# A nanobody against CD59 glycoprotein-like

The target is CD59 glycoprotein-like from Euteleosteomorpha: MERCQYSDRYRTMKFLVLSLALALVFTTGSSLNCHRCVSRHAGQSCDLIMESCKPGKDACAAAKFTRAPFGQYQKCMAMSDCEMLKRNSYIEMKCCDGDMCNTF

The starting nanobody, numbered sequentially along its chain: DVQLVESGGGLVQPGGSLRLSCAASGDTFSIELMGWYRQAPGKQRELVATITSKGSINYADSVKGRFTISRDNAKNTVYLQMNSLRPEDTAVYYCNALVRVGDTRLKQYWGQGTLVTVSS

Here is the predicted structure of the unmutated complex.
Amino acid sequence: MERCQYSDRYRTMKFLVLSLALALVFTTGSSLNCHRCVSRHAGQSCDLIMESCKPGKDACAAAKFTRAPFGQYQKCMAMSDCEMLKRNSYIEMKCCDGDMCNTF
Amino acid sequence: DVQLVESGGGLVQPGGSLRLSCAASGDTFSIELMGWYRQAPGKQRELVATITSKGSINYADSVKGRFTISRDNAKNTVYLQMNSLRPEDTAVYYCNALVRVGDTRLKQYWGQGTLVTVSS
């Protein structure tokens, strides 16, 4: 009796510790946050805003347009959309999936 | 309000190392990001490294592999370990914090800066 209860308690405690550790890993993998700023032309300032990305937006984007009016933006975006826009020669595009990674 | 105090700057020879510290005090509960910027004479301030409250890290390309940012949450302190220093790393290094002040709005705080000089 005592040996069985002891073994079960140790397994239960090990499993609970493993479950808590796994839960911490899952909670640290919550939704992506990105810088958010939209400037329609060169020199336009933005408020400092953090955007929590909605489902389906798994990347942070930072884009500068090399043609007039030389706008730029930072926002959440689907990685596939960001990589597609990267093909445009008039856009200097950064695509990344790290928290708040879309700095210039 | 948040206050940031840098330390650890100084004069070092090329190839040497320095460790910068930035201690945050005040209302530190809502800090979302801390990091380091630098400004060399005649240049614009540039990003060096950031670390978010979630532990995500970002480096400028010019310092990748040489600099390491880390954080001690118990002390509300971030560190910048700078190895393999070069003369072009000479700058005033500023600590920066982004503090959440609403649902999405961030307020930026700066330290006073610490001078790093890399010279033979």

All structures and binding outcomes here are computed predictions, not laboratory measurements.

## The binder's three loops

What does Ser56Asn/Leu98Ile/Leu106Ser do to the starting binder?

Result: Predicted affinity is much lower, and the mutant cannot be placed reliably. Originally, binder Ser56 hydrogen bonds to the backbone of target Asp99, and Leu98 only grazes the target. Binder Leu106 pairs backbones with target Leu48 and lies against Leu48 and Met50. Serine may be too small and polar for that greasy patch, though no replacement is tested alone.

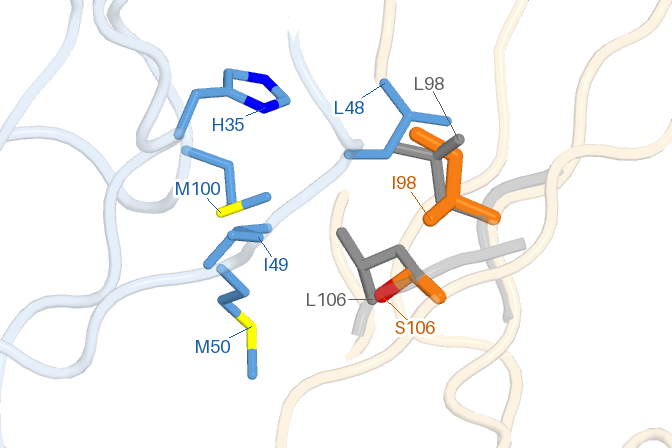
Leu106Ser and Leu98Ile near target His35, Leu48 and Met50, with old side chains gray, new ones orange and target residues blue. The close-ups each come from a single predicted structure, whose polar contacts are dashed; a bond that most other predictions lack is treated as absent in the text.

How does Thr52Phe/Ser56Asp/Arg105Pro fare?

Result: It ranks far below the starting design, with no dependable binding position. Binder Thr52 and Ser56 normally hydrogen bond to target Asp99, while Arg105 forms a salt bridge with target Asp47. Phenylalanine lacks a hydroxyl, aspartate brings like charges together, and proline cannot make the salt bridge, so any could contribute.

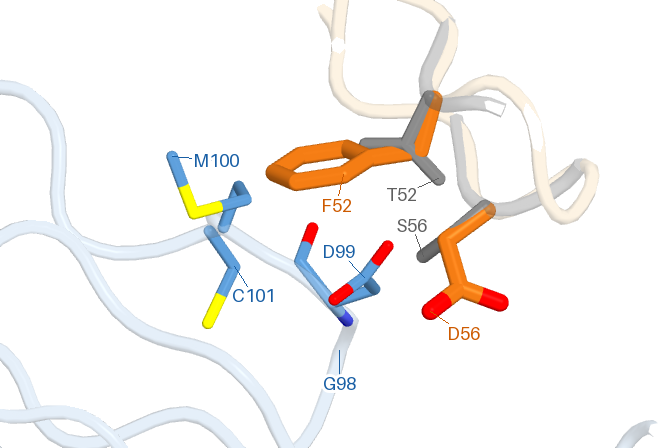
Thr52Phe and Ser56Asp beside target Asp99 and Met100.

What comes of Glu32Leu/Thr104Asp?

Result: The pair is predicted to diminish binding greatly. Both original residues meet target Met50, Glu32 in CDR1 by packing and Thr104 in CDR3 through a backbone hydrogen bond. Aspartate may favor this strand-like pairing less than threonine, but the mutant's geometry is too uncertain to tell.

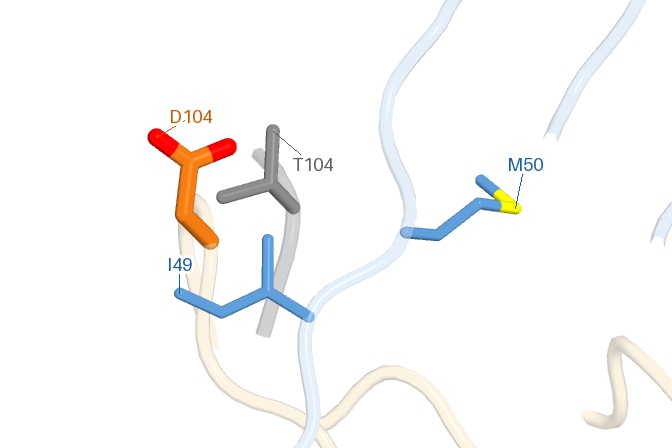
Thr104Asp next to target Ile49 and Met50.

## Around target Asp99

What happens with Glu32Tyr/Lys54Glu/Ser56Lys?

Result: Predicted affinity is much higher, and this becomes the running best. The binder shifts on the target. Its Tyr32 keeps the contact with target Met50 and adds hydrogen bonds to Asn33 and Asp99. Binder Lys56 forms a salt bridge with Asp99 and takes over the bond to the target's Ser31 backbone from position 54, where glutamate hardly reaches the target. These gains plausibly outweigh binder Thr52 losing its bond to Asp99.

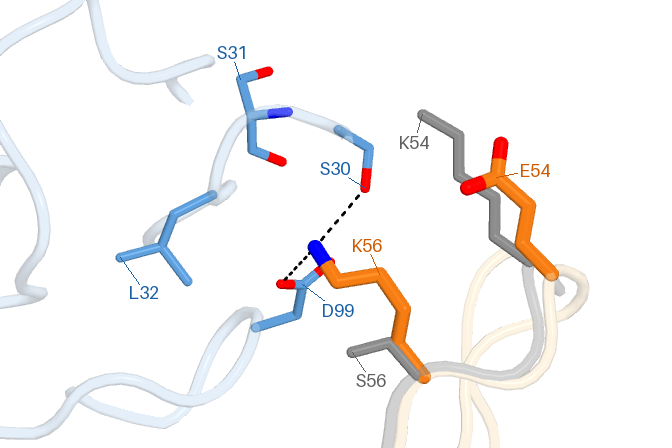
Ser56Lys and Lys54Glu near target Ser30, Ser31 and Asp99.

Where does Glu54Gly/Leu98Phe/Gln108Ile rank?

Result: It falls far below the running best and has no trustworthy placement. Binder Glu54 and Gln108 make only marginal contact beforehand, whereas Leu98 rests on target Met100. Phenylalanine might crowd that spot, or glycine might loosen CDR2.

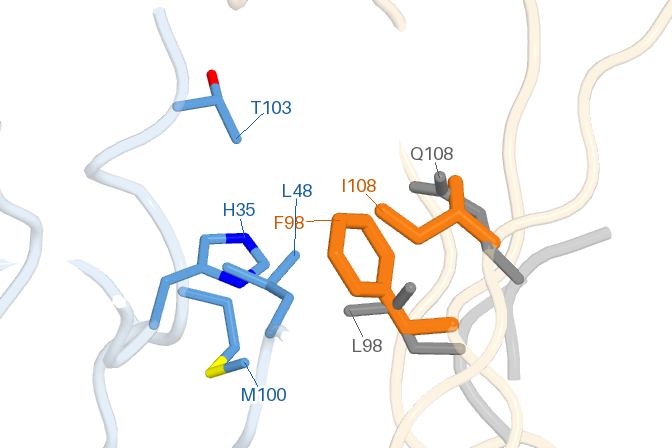
Leu98Phe and Gln108Ile with target His35, Leu48 and Met100.

What is the effect of Thr52Ser/Glu54Lys/Lys56Ser/Leu98Arg?

Result: The mutant ranks higher and is the new running best. Binder Ser52 hydrogen bonds to target Asp99, the restored Lys54 lies against it, and Ser56 trades the salt bridge for a bond to its backbone. In CDR3, Arg98 hydrogen bonds to target His35 and Thr103 and touches Leu48, while framework Tyr37 also bonds to Thr103. This wider polar network may explain the gain, which belongs to the four replacements together.

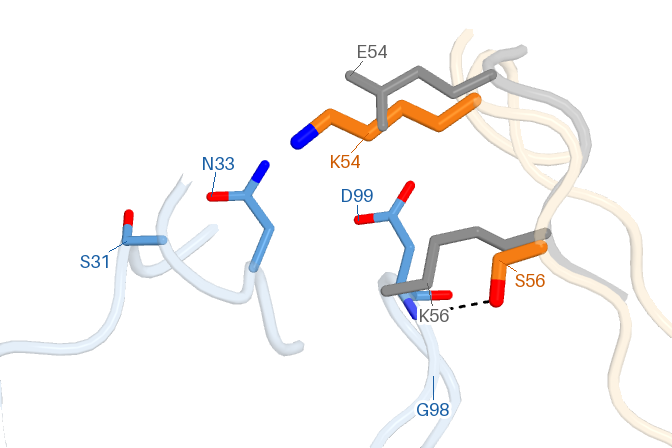
Lys56Ser and Glu54Lys near target Ser31 and Asp99.

How does Tyr32His/Thr50Ile compare?

Result: Predicted affinity is lower. Binder His32 still touches target Met50 but loses tyrosine's hydrogen bonds to Asn33 and Asp99. Binder Ile50 meets target Thr103 more closely than threonine does, apparently without enough benefit. Neither replacement can be blamed separately.

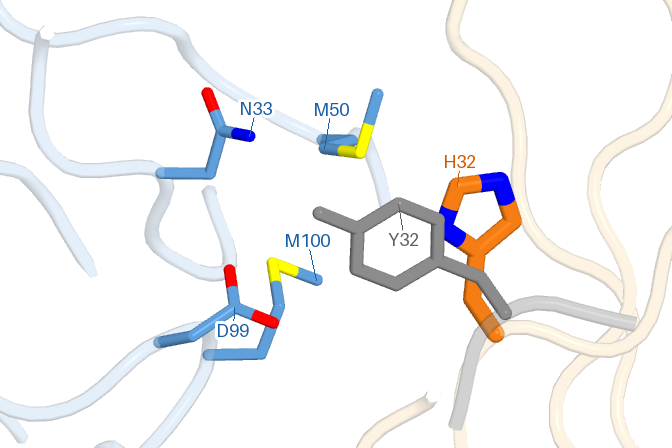
Tyr32His among target Asn33, Met50 and Asp99.

## The face along target Leu48 and Met50

What follows from Arg100Leu/Thr104Ile?

Result: Binding is predicted to diminish sharply, with no reliable model of the complex. In the running best, binder Arg100 lies against target Met50 and Thr104 pairs with its backbone. Both new side chains could in principle preserve such contacts, so the contacts leave the drop unexplained.

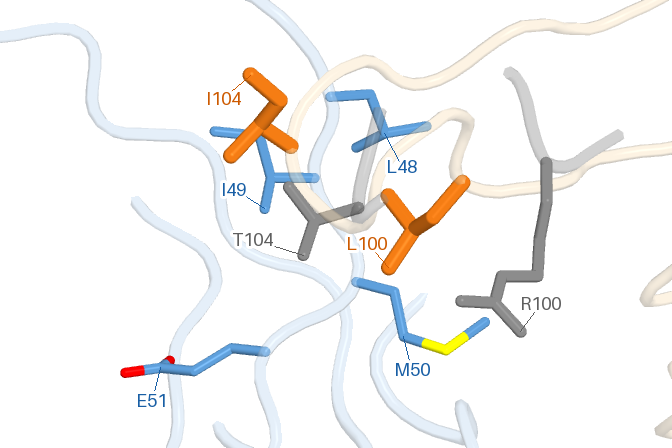
Thr104Ile and Arg100Leu beside target Ile49, Met50 and Glu51.

What does Tyr32Leu/Leu33Tyr/Lys54Ser bring?

Result: This mutant ranks much lower, and its position on the target is uncertain. Leucine cannot make the side-chain hydrogen bonds of binder Tyr32, and Tyr33 adds bulk where leucine rests on target Met100. Ser54 removes a positive charge beside target Asp99. The loss could come from any of these.

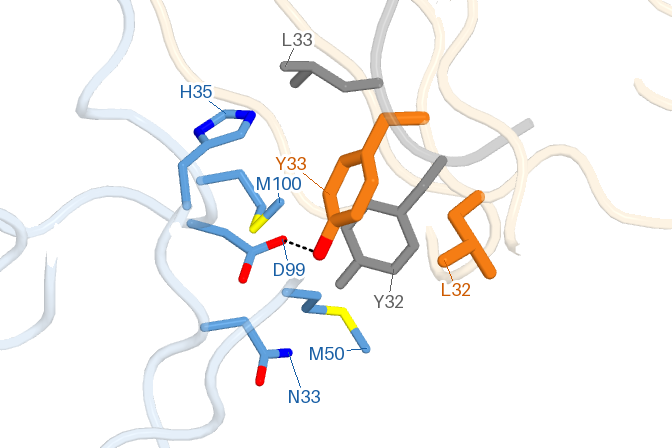
Tyr32Leu and Leu33Tyr near target Asn33, Met50, Asp99 and Met100.

How about Ser52Asn/Leu106Gln?

Result: Predicted affinity is far lower, and no convincing arrangement emerges. Binder Leu106 normally covers target Leu48, Ile49 and Met50, a hydrophobic surface probably ill suited to glutamine's amide. Asparagine may also fail to reproduce the hydrogen bond from binder Ser52 to target Asp99.

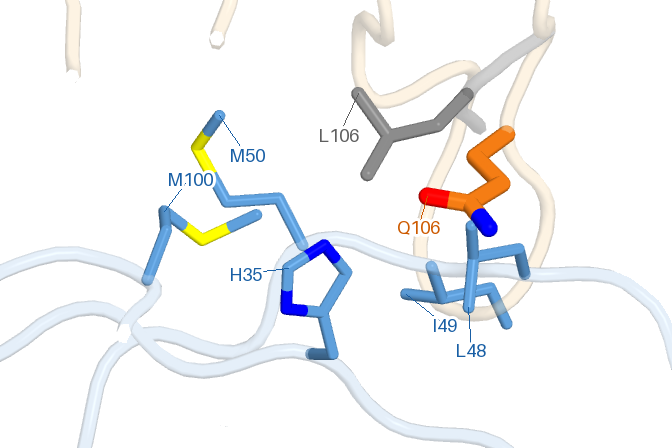
Leu106Gln facing target Leu48, Ile49 and Met50.

## Binder positions 32 and 58

What changes with Asn58Glu/Thr104Tyr?

Result: The pair ranks lower than the running best. Binder Glu58 gives up asparagine's bond to the backbone of target Cys101 and gains a salt bridge with Lys94. Tyr104 keeps the backbone pairing with target Met50. Elsewhere, binder Tyr37 and Arg98 lose their bonds to target Thr103, while Tyr37 and Leu47 reach target Phe104. The new salt bridge does not ensure a net gain.

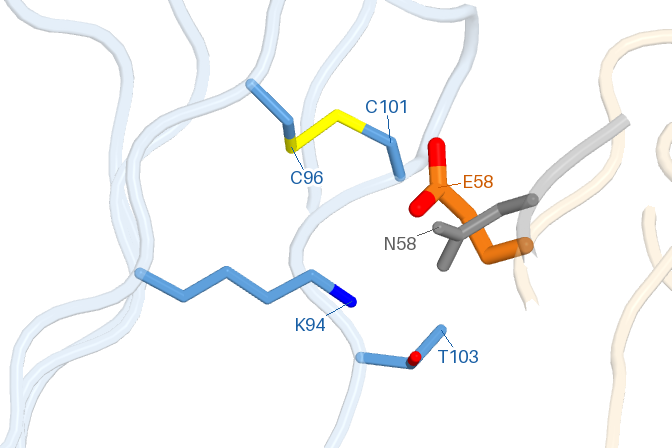
Asn58Glu near target Lys94 and Cys101.

How does the binder respond to Tyr32His/Lys54His/Asn58Leu?

Result: The set is predicted to diminish binding strongly. Binder His32 lacks tyrosine's bonds to target Asn33 and Asp99, and Leu58 touches target Cys101 without bonding to it. His54 gains a hydrogen bond to Asp99 but gives up most of lysine's positive charge, perhaps a poor trade beside an acid.

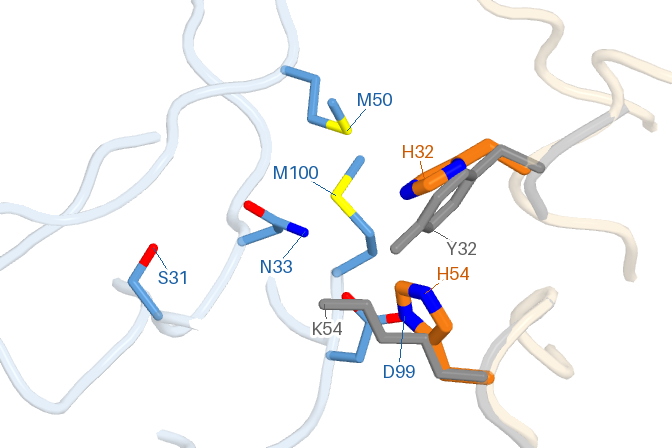
Tyr32His and Lys54His with target Asn33, Met50 and Asp99.

And Tyr32Glu/Asn58Glu?

Result: Predicted affinity is higher, making this the running best. Binder Glu32 contacts only target Met50, and Glu58 rests on Cys101 with no salt bridge. Binder Leu47, Ser56 and Arg98 gain packing on target Phe104, Gly98 and His35, respectively. Several hydrogen bonds disappear, including those to target Thr103, so the contacts do not readily explain the gain. Tyrosine's bonds at binder position 32 are evidently dispensable here.

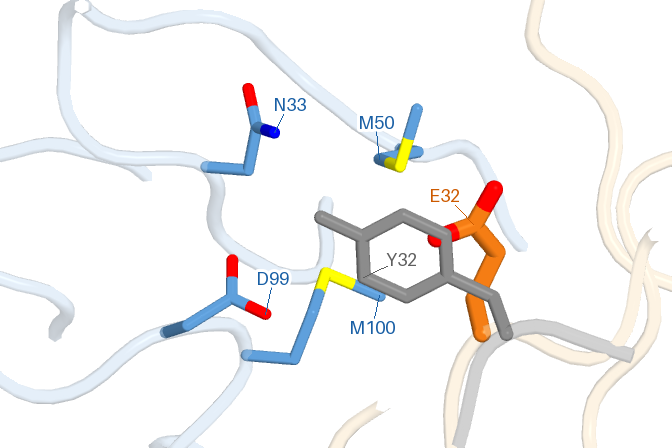
Tyr32Glu near target Asn33, Met50 and Asp99.

## CDR2 and the CDR3 pairing

What does Thr50Asp/Ser52Arg do?

Result: It ranks much lower. Binder Arg52 bonds to the backbone of target Asp99 and Met100, and Lys54 gains a salt bridge with Asp99, but Ser56 loses its hold on target Gly98 and Asp99. Binder Asp50, like threonine, scarcely reaches target Thr103. The long arginine may displace Ser56, or the aspartate may bury an unpaired charge.

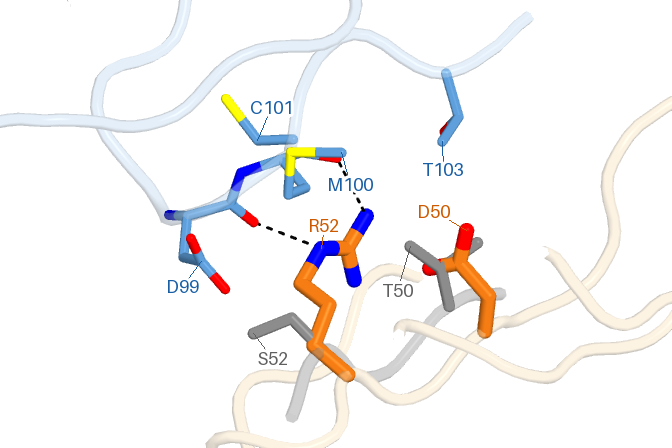
Ser52Arg and Thr50Asp by target Asp99, Met100 and Thr103.

Where does Ser52Asp/Ser56Ala/Glu58Leu stand?

Result: Predicted affinity drops steeply, leaving the binding geometry unresolved. The mutant removes both serine hydroxyls beside target Asp99 and puts a potentially repelling acid at binder position 52. Leu58 also replaces the glutamate lying against target Cys101, so the serines' role remains an inference.

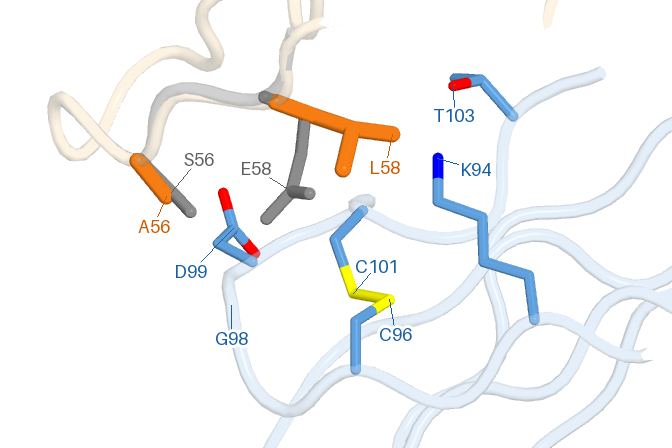
Glu58Leu and Ser56Ala near target Gly98, Asp99 and Cys101.

What is the outcome of Thr104Ser/Leu106Asn?

Result: These replacements are predicted to diminish binding greatly, and the mutant finds no clear placement. The original binder residues pair with the backbone of target Met50 and Leu48. Serine and asparagine favor extended strands less, and asparagine probably covers the hydrophobic patch poorly.

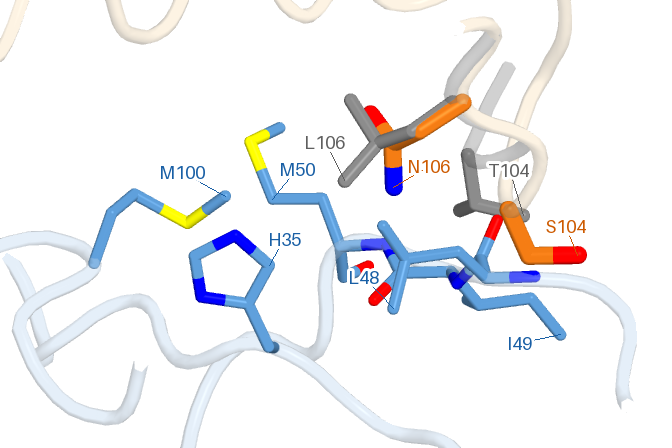
Leu106Asn and Thr104Ser along target Leu48, Ile49 and Met50.

How does Leu33Thr/Ser52Tyr/Glu58Phe/Leu106Phe perform?

Result: It ranks far lower, without a credible bound structure. Binder Leu33 makes little contact beforehand, but rings now replace Ser52 at target Asp99, Glu58 at Cys101 and Leu106 at Leu48, Ile49 and Met50. Crowding is plausible, though it cannot be pinned on one site.

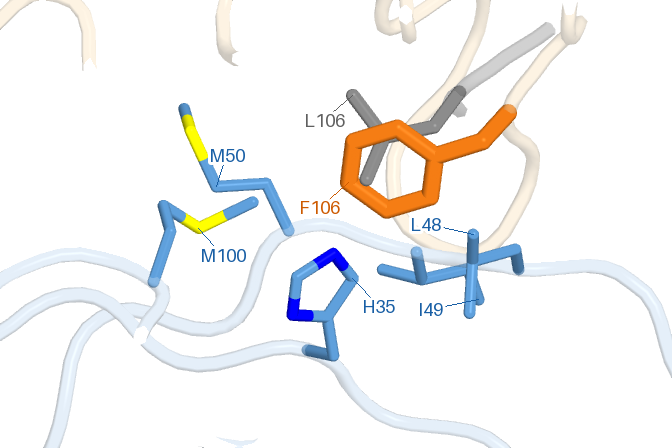
Leu106Phe against target Leu48, Ile49 and Met50.

## The whole interface

The best design overall is the Tyr32Glu/Asn58Glu mutant: DVQLVESGGGLVQPGGSLRLSCAASGDTFSIELMGWYRQAPGKQRELVATISSKGSIEYADSVKGRFTISRDNAKNTVYLQMNSLRPEDTAVYYCNARVRVGDTRLKQYWGQGTLVTVSS

After the reversions at binder positions 32, 54 and 56, it differs from the start only by Thr52Ser/Asn58Glu/Leu98Arg. Its predicted affinity is much higher than the start's, and the modelled interface is moderately confident.

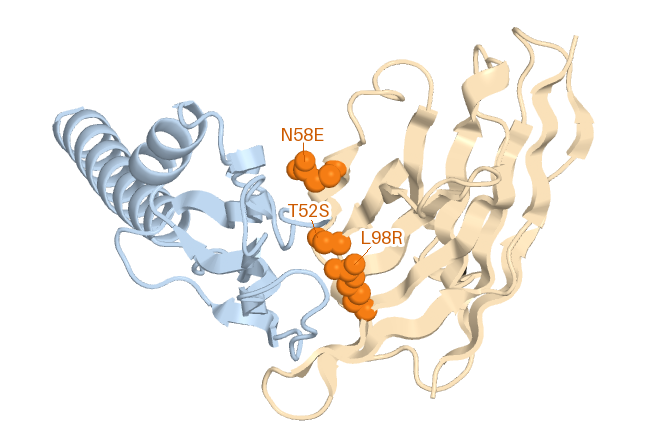
The final complex, with the target pale blue, the binder pale orange and side chains that differ from the start as orange spheres.

What does this target want from a binder?

The predictions favor two main anchors. One is CDR3 pairing with the backbone of target Leu48 and Met50, with threonine at binder position 104 and a medium-sized hydrophobic leucine at 106. Every mutant altering either ranks lower, although always with other replacements present.

The other is target Asp99, met by small hydroxyl side chains at binder positions 52 and 56, with Lys54 alongside. Lys56 also serves in a shifted arrangement with Tyr32 and Glu54.

Around these anchors, the favored design has Arg98 hydrogen bonding to target His35, Glu32 against Met50 and Glu58 against Cys101. Framework Tyr37 and Leu47 meet the target's end at Thr103 and Phe104.

The predictions argue against bulky residues at binder position 52, acids at 52 or 56, and polar or aromatic residues at 106. An added salt bridge or hydrogen bond does not by itself signal higher predicted affinity.